Substitutions in a minibinder against an iron-sulfur cluster biosynthesis family protein

The target was an iron-sulfur cluster biosynthesis family protein.

Target sequence: MKIVWSPDAVQELRARYGSDIEAFRLVYDTEGCGCAVNGVPALWAVTESAPGEIRADSEPFVLWHDPRHALYFDETLRIDFRADTNSFRLASDNQIYTSRMVLADRREQAEPAAR

Starting binder sequence: SRAKEGVLEMFLGFARRVEELKLPFSNKELYDILVAQVRNRFKDESEEKIQELLKVASALFVLYFVKGVPSEEAVREYFRENFQ

Predicted complex (target, then binder):
């Protein structure tokens, strides 16, 4: 899996998560689609991999993904930001997976709700 | 038919990824994923057209995964003989 981040996507992610943000996870939720195998992709800000995840070919961010979900996507994925809709698009050259990708911050899940 | 050629290239890419991952997928899991990919790629087409394209994908799937002919060249030749 290869990830191509547009300059606008990189800039927006750094604006939202900090200039020192390093890593994301591509999440594929098979339970949310209402069909046998279609899921809803999401992008999570993370600090480390989860068990069984592998690293995509990705710069400037590290991207972690579950290889069992990799088959739902083409080999090269593009992540772009659309300022006019304030949304992230996940697509390949052949298809759009979502025009409004869900984002979540999972870097602090283990911390107490102090901050 | 550009759409059928799109299904061929999607199938070949899919099969290559399956071989690279080396995970214990069942044929049912693989087929369900392939169907999802075809439906998403051609979601703006009519259901009639999507069913036509799924027949192409199913034939290539049967050749590669069920009959056990894991050859890109055999898949391309089969496509030329049956869908061009």

All structures and binding outcomes described here were computed, not measured.

1. The first design made the binder substitution Phe25→Trp, at a loop residue that rested against target Arg68 and Leu71. Predicted affinity about matched that of the starting design, which remained the running best. Tryptophan touched the same residues, suggesting that the larger ring found nothing more to grip.

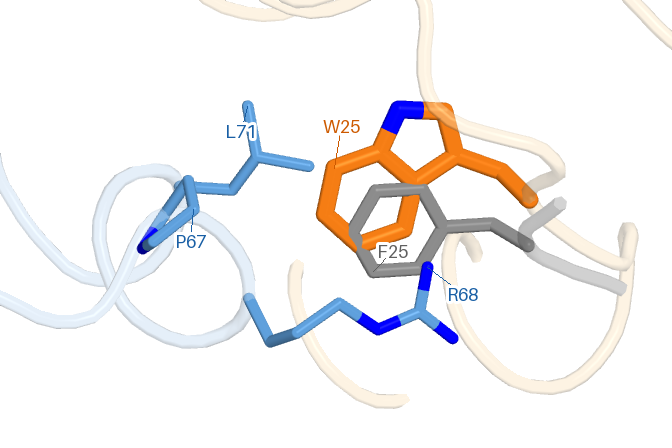
Phe25→Trp beside target Pro67, Arg68 and Leu71, with the old side chain gray, the new one orange and target residues blue. Only one of the repeated predictions is pictured each time, with dashes for its possible hydrogen bonds; some don't hold up in repeat predictions, and the text doesn't count them.

2. Met10→Lys in helix 1 was paired with Arg41→His in helix 2. Met10 had grazed target Gln95, while Arg41 lay against target Asn94 and Gln95 and hydrogen-bonded to the latter through its own backbone. The predicted interaction suffered greatly, and the pair was dropped. The binder could not be placed reliably, leaving the cause unclear.

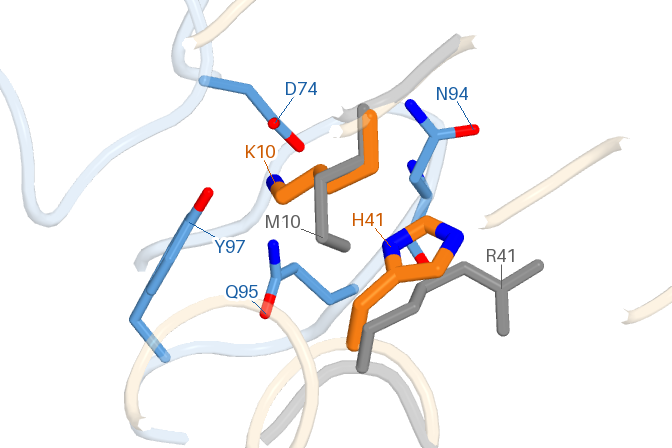
Arg41→His and Met10→Lys overlaid on the earlier pose, with target Asp74, Asn94, Gln95 and Tyr97.

3. Arg17→Met replaced a helix 1 residue that leaned on target Glu75. As a result, predicted affinity decreased, and arginine stayed. Methionine still reached Glu75 and also touched target Ala70, but this probably did not repay the loss of a positive charge beside an acidic residue.

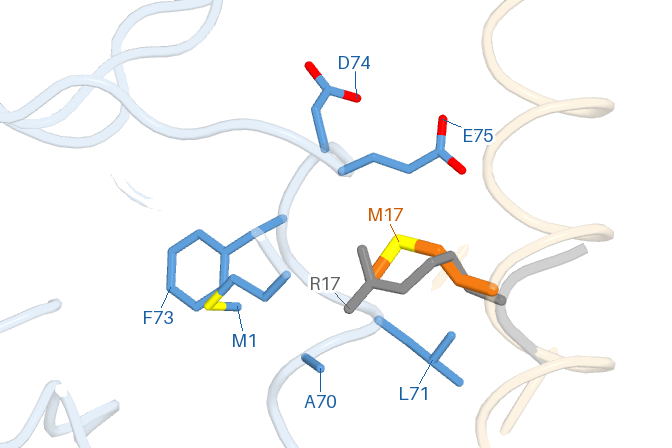
Arg17→Met with target Ala70, Leu71, Phe73, Asp74 and Glu75.

4. Leu23→Pro came with Gln37→Ile. The binder's loop residue Leu23 had covered target Pro67 and Arg68. Its Gln37, in helix 2, touched target Tyr72 and hydrogen-bonded to target Gln95 and the Leu71 backbone. In summary, this was a large predicted setback, without a dependable pose, and was discarded. Isoleucine's side chain cannot form those hydrogen bonds, and proline may have distorted the loop.

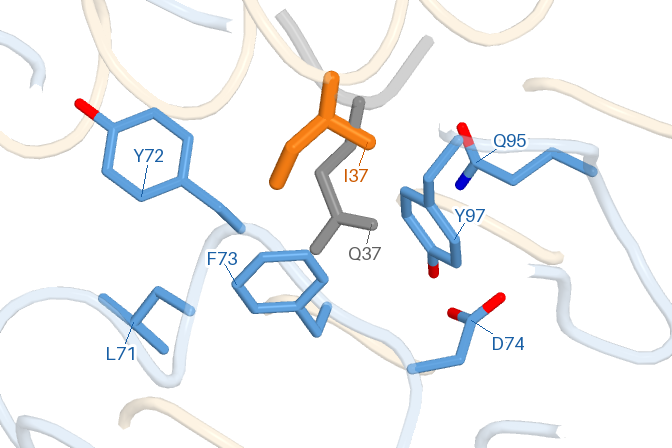
Gln37→Ile with target Leu71, Tyr72 and Gln95.

5. Leu23→Tyr and Arg41→Leu altered the binder's contacts with target Pro67 and Arg68 and with target Asn94 and Gln95, respectively. The prediction marked this as probably a far worse binder, and neither was kept. No trustworthy complex emerged, so crowding by tyrosine and loss of arginine's long polar chain both remained possible causes.

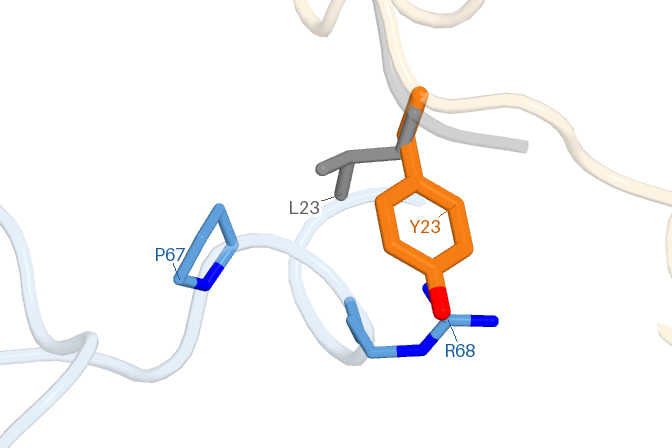
Leu23→Tyr overlaid on the earlier pose, with target Pro67 and Arg68.

6. Leu23→Glu put a charge where leucine had met target Pro67 and Arg68, and Gln37→Tyr put a ring where glutamine had met target Leu71, Tyr72 and Gln95. The pair was predicted to leave the binder much less able to bind and was set aside. Its placement was uncertain, though tyrosine may have been too bulky so near the target backbone.

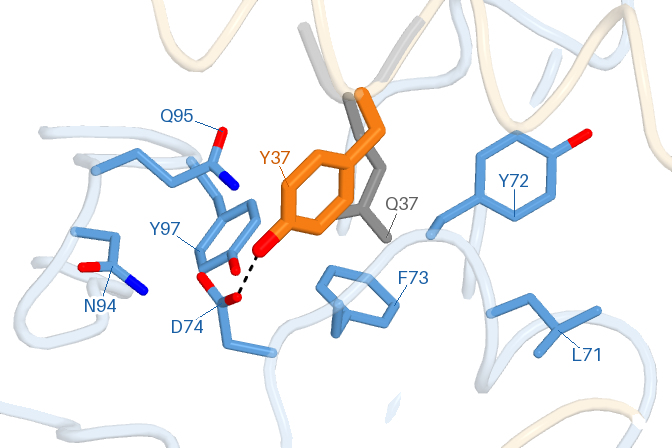
Gln37→Tyr with target Leu71, Tyr72, Phe73 and Gln95.

7. This design combined Val18→Ala, Leu21→Val and Asn40→Gln. In helix 1, Val18 had touched target Leu71, and Leu21 both Leu71 and Pro67. In helix 2, Asn40 hydrogen-bonded to target Gln95 and the Ile96 backbone. Predicted affinity fell sharply relative to the running best, which stood. No pose was reliable, but trimming both hydrophobic side chains may have uncovered target Leu71.

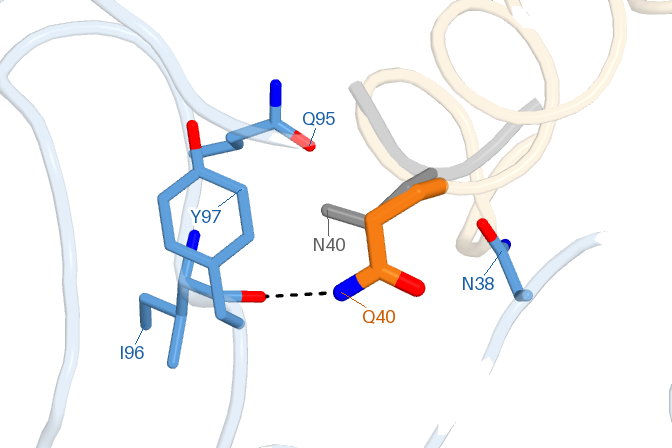
Asn40→Gln with target Asn38, Gln95, Ile96 and Tyr97.

8. Phe25→Leu, Gln37→Met and Glu81→Arg came together. Phe25 had met target Arg68 and Leu71, Gln37 had met target Leu71, Tyr72 and Gln95, and Glu81 in helix 4 had no lasting contact. The predicted interaction was essentially unaffected, and none was retained. Leu25 only brushed its partners, Met37 kept just target Tyr72, and binder Leu23, Asn40 and Arg41 lost contacts. New packing of binder Leu21 on target Ala70 and binder Leu23 on target Leu71 may have compensated.

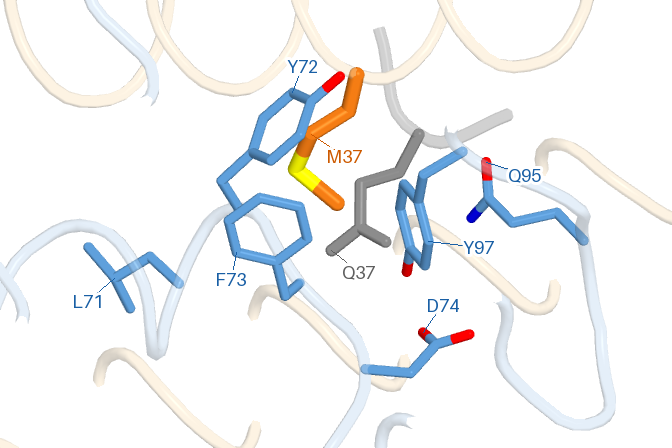
Gln37→Met with target Leu71, Tyr72 and Gln95.

9. Ala59→Ser changed a helix 3 residue with no persistent target contact. Predicted affinity held, and the starting design remained the running best. Serine also stayed out of the interface, which likely explained the indifference.

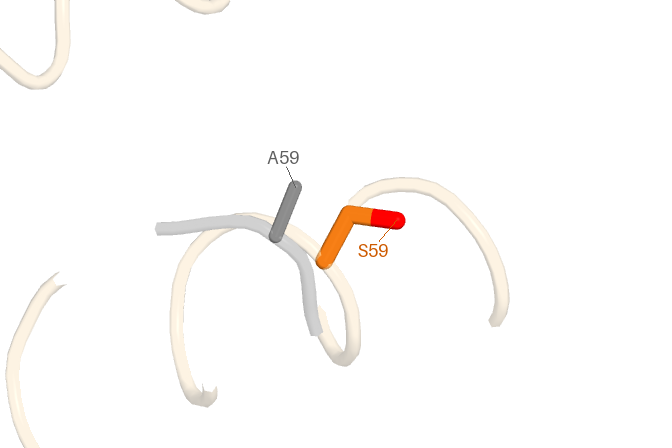
Ala59→Ser, with no target residue near enough to draw.

10. Helix 2 received Gln37→Asn, Arg39→His and Asn40→Gln. Gln37 had engaged target Leu71, Tyr72 and Gln95, Asn40 had bonded to target Gln95 and Ile96, and Arg39 had no regular partner. The predicted result was an improvement, and this became the running best. Asn37 kept only the hydrogen bond to the target's Leu71 backbone, His39 reached target Val37, and Gln40 preserved its hydrogen bonds while adding target Tyr97. Binder Leu23 lost target Arg68. Broader packing along the helix may have helped, but no single substitution could be credited.

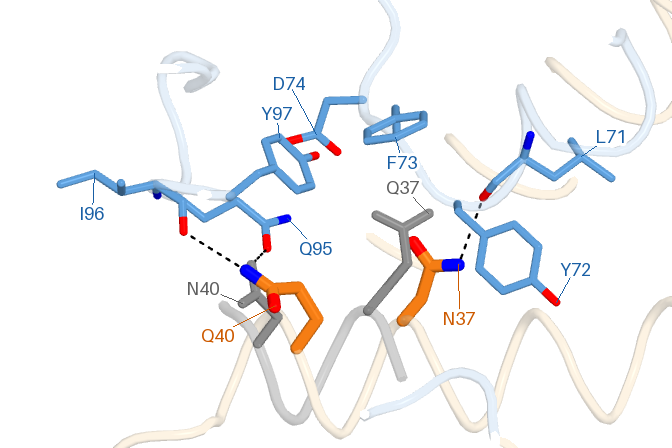
Gln37→Asn and Asn40→Gln with target Leu71, Tyr72, Gln95, Ile96 and Tyr97.

11. Arg2→Leu in helix 1 and Lys67→Leu in helix 3 replaced charged binder residues that had no sustained target contact. The prediction pointed to a probably neutral change, and neither was carried forward. The leucines did not engage the target either, so their hydrophobic surface presumably went unused.

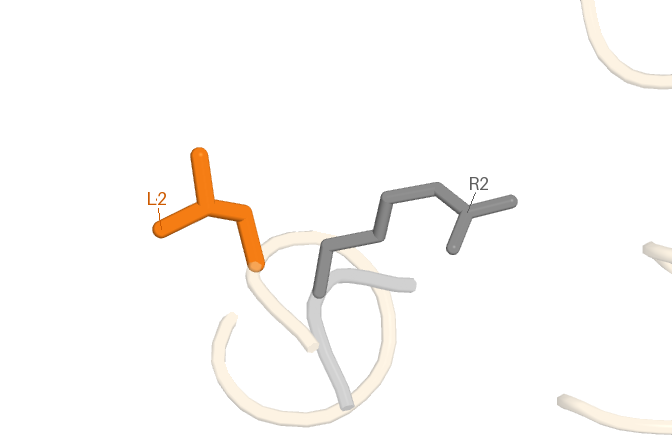
Arg2→Leu, with no target residue near enough to draw.

12. Arg17→His shortened the binder side chain lying against target Glu75. The design was expected to be less able to bind, and arginine was kept. Histidine touched target Ala70, Leu71 and Glu75 and hydrogen-bonded to the Phe73 backbone, while binder Gln40 lost its hold on target Gln95 and Tyr97. As with methionine, extra local contacts seemed a poor exchange for a full positive charge.

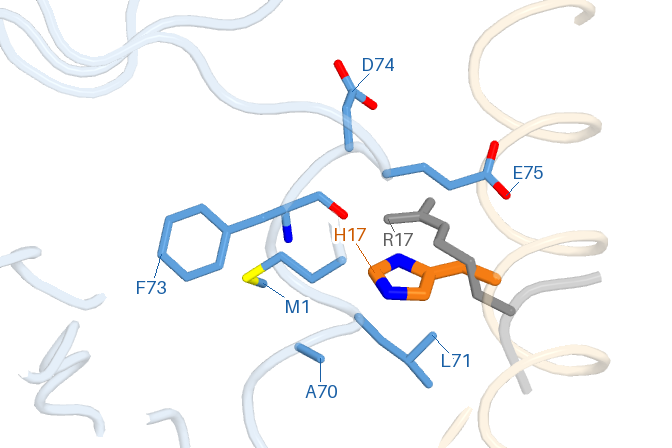
Arg17→His with target Ala70, Leu71, Phe73, Asp74 and Glu75.

13. Arg17→Phe, beside target Glu75, was joined by Asn37→Asp, at the hydrogen bond to the target's Leu71 backbone. Computed affinity dropped far below the running best, and both were rejected. Without a credible pose, the reason could only be inferred: the pair made the binder more negative near an acidic loop, and charged aspartate cannot donate a side-chain hydrogen bond.

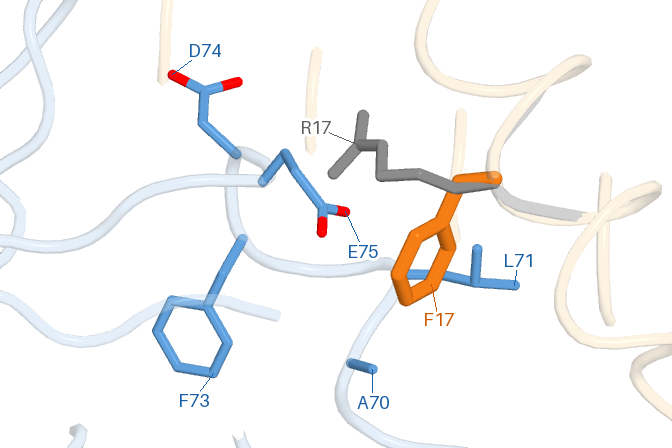
Arg17→Phe overlaid on the earlier pose, with target Leu71, Phe73, Asp74 and Glu75.

14. Arg17→Leu and Phe25→Tyr changed residues that touched target Glu75 and Leu71, respectively. The modelled interaction suffered badly, with no settled pose, and the running best stood. Losing arginine had been costly before and probably contributed, but the effect of the added hydroxyl could not be separated.

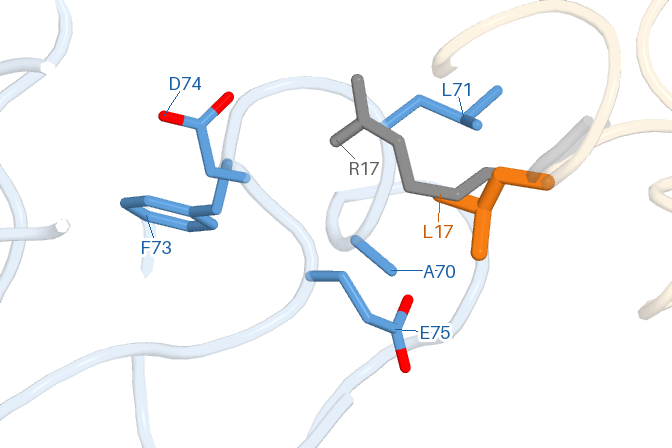
Arg17→Leu overlaid on the earlier pose, with target Ala70, Leu71 and Glu75.

15. Glu20→Gln, Leu23→Met and Asn37→Asp were combined. Glu20 in helix 1 had sat near the like charge of target Glu75, Leu23 touched target Pro67, and Asn37 bonded to the target's Leu71 backbone. Predicted affinity decreased steeply, and all were dropped. The binding geometry was unresolved. Aspartate, shared with design 13, was a plausible cause but was never tested alone.

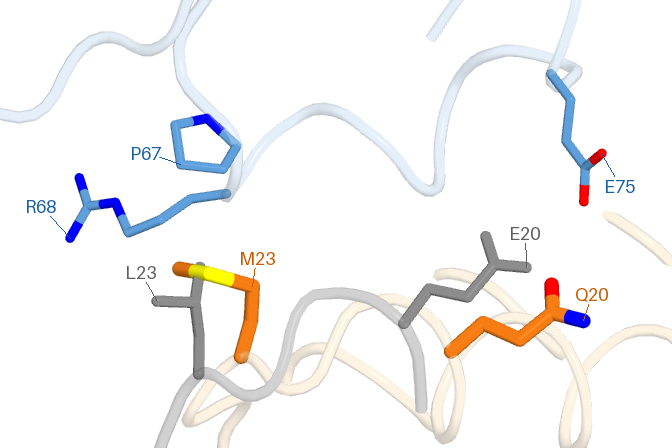
Leu23→Met and Glu20→Gln with target Pro67, Arg68 and Glu75.

16. Asn37→Phe alone replaced the amide that hydrogen-bonded to the target's Leu71 backbone. This amounted to a large predicted setback, and asparagine stayed. No convincing pose was found. Since methionine had been tolerated in design 8 without that bond, the rigid ring's bulk probably mattered as well as the lost polarity.

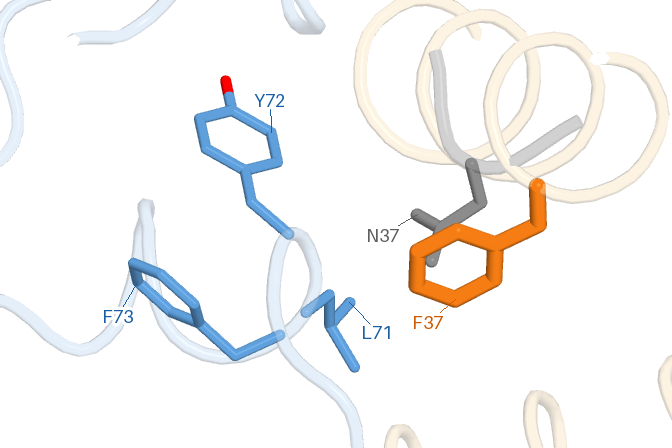
Asn37→Phe with target Leu71, Tyr72 and Phe73.

17. Glu20→Lys reversed the binder's negative charge close to target Glu75. The prediction indicated a probably better binder, which became the running best. Lys20 formed a salt bridge with Glu75, and binder Arg17 gained contact with target Asp74. Relief of repulsion, the new attraction, or both could account for the gain.

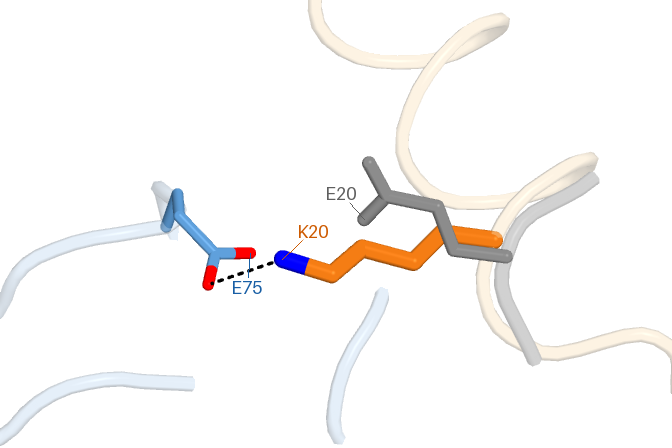
Glu20→Lys with target Glu75.

18. This design carried Arg17→Leu, Phe25→Trp and Leu30→Phe. Arg17 had by now lain along target Asp74 and Glu75 and bonded to the Phe73 backbone. Phe25 met target Arg68 and Leu71, and Leu30 in helix 2 skimmed that same leucine. The binder was predicted to be far less able to bind, had no secure placement, and was not kept. Tryptophan had earlier been neutral, so suspicion fell on arginine's loss or crowding by Phe30.

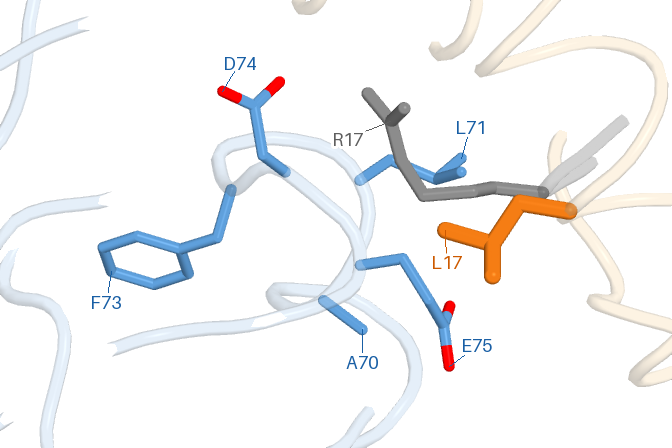
Arg17→Leu overlaid on the earlier pose, with target Phe73, Asp74 and Glu75.

19. Val18→Glu changed a residue resting on target Leu71, and Tyr78→Phe a helix 4 residue without stable target contact. Predicted affinity increased relative to the running best, and both were kept. Glu18 still lay against Leu71, presumably through its methylene groups, and Phe78 stayed off the interface. Binder Leu21 gained target Ala70 and binder Leu23 regained target Arg68, while the Lys20 salt bridge disappeared. These shifts neither clearly explained the gain nor showed which substitution supplied it.

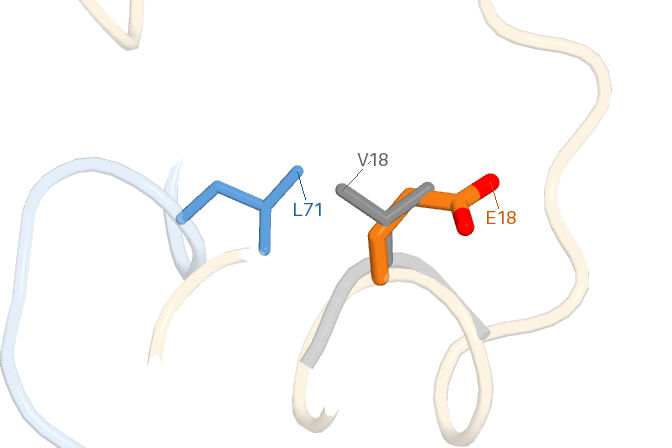
Val18→Glu with target Leu71.

Design 19 was the best overall, with a confidently modelled interface and far better predicted binding than the start. It carried Val18→Glu, Glu20→Lys, Gln37→Asn, Arg39→His, Asn40→Gln and Tyr78→Phe.

Final binder sequence: SRAKEGVLEMFLGFARREEKLKLPFSNKELYDILVANVHQRFKDESEEKIQELLKVASALFVLYFVKGVPSEEAVREFFRENFQ

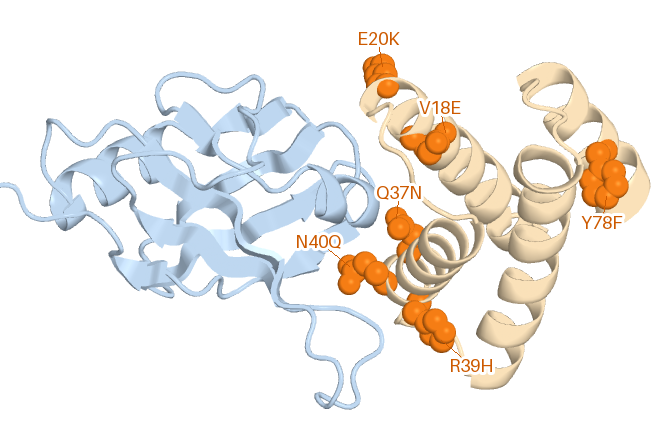
The final complex, with the target pale blue, the binder pale orange and side chains that differ from the start as orange spheres.

The predictions favored a mostly hydrophobic cradle around the target's helix from Pro67 to Tyr72. Binder Phe14, Glu18, Leu21, Phe25 and Ile33 surrounded target Leu71. Beside them, binder Leu23 covered target Pro67 and Arg68, binder Ala36 met target Tyr72, and binder Glu29 formed a salt bridge with target Arg68. Position 25 tolerated tryptophan, and leucine in combination, without benefit.

Along helix 2, the predictions favored polar groups that could pair with the target's backbone: a small amide at 37 for target Leu71, a longer one at 40 for target Ile96 and its neighbors Gln95 and Tyr97, and lysine at 43 for Ile96 as well. Binder His39 on target Val37 and binder Arg41 on target Asn94 and Gln95 completed that face. Opposite the target's acidic Asp74 and Glu75, they favored arginine at 17 and lysine over glutamate at 20, although that salt bridge did not persist.

The predictions argued most directly against replacing binder Arg17 or putting an aromatic ring at 37. Aspartate at 37, changes at 23 or 41, and shrinking 18 and 21 together also fared poorly, but were seen only alongside other substitutions. Substitutions confined to positions away from the interface left predicted binding about the same.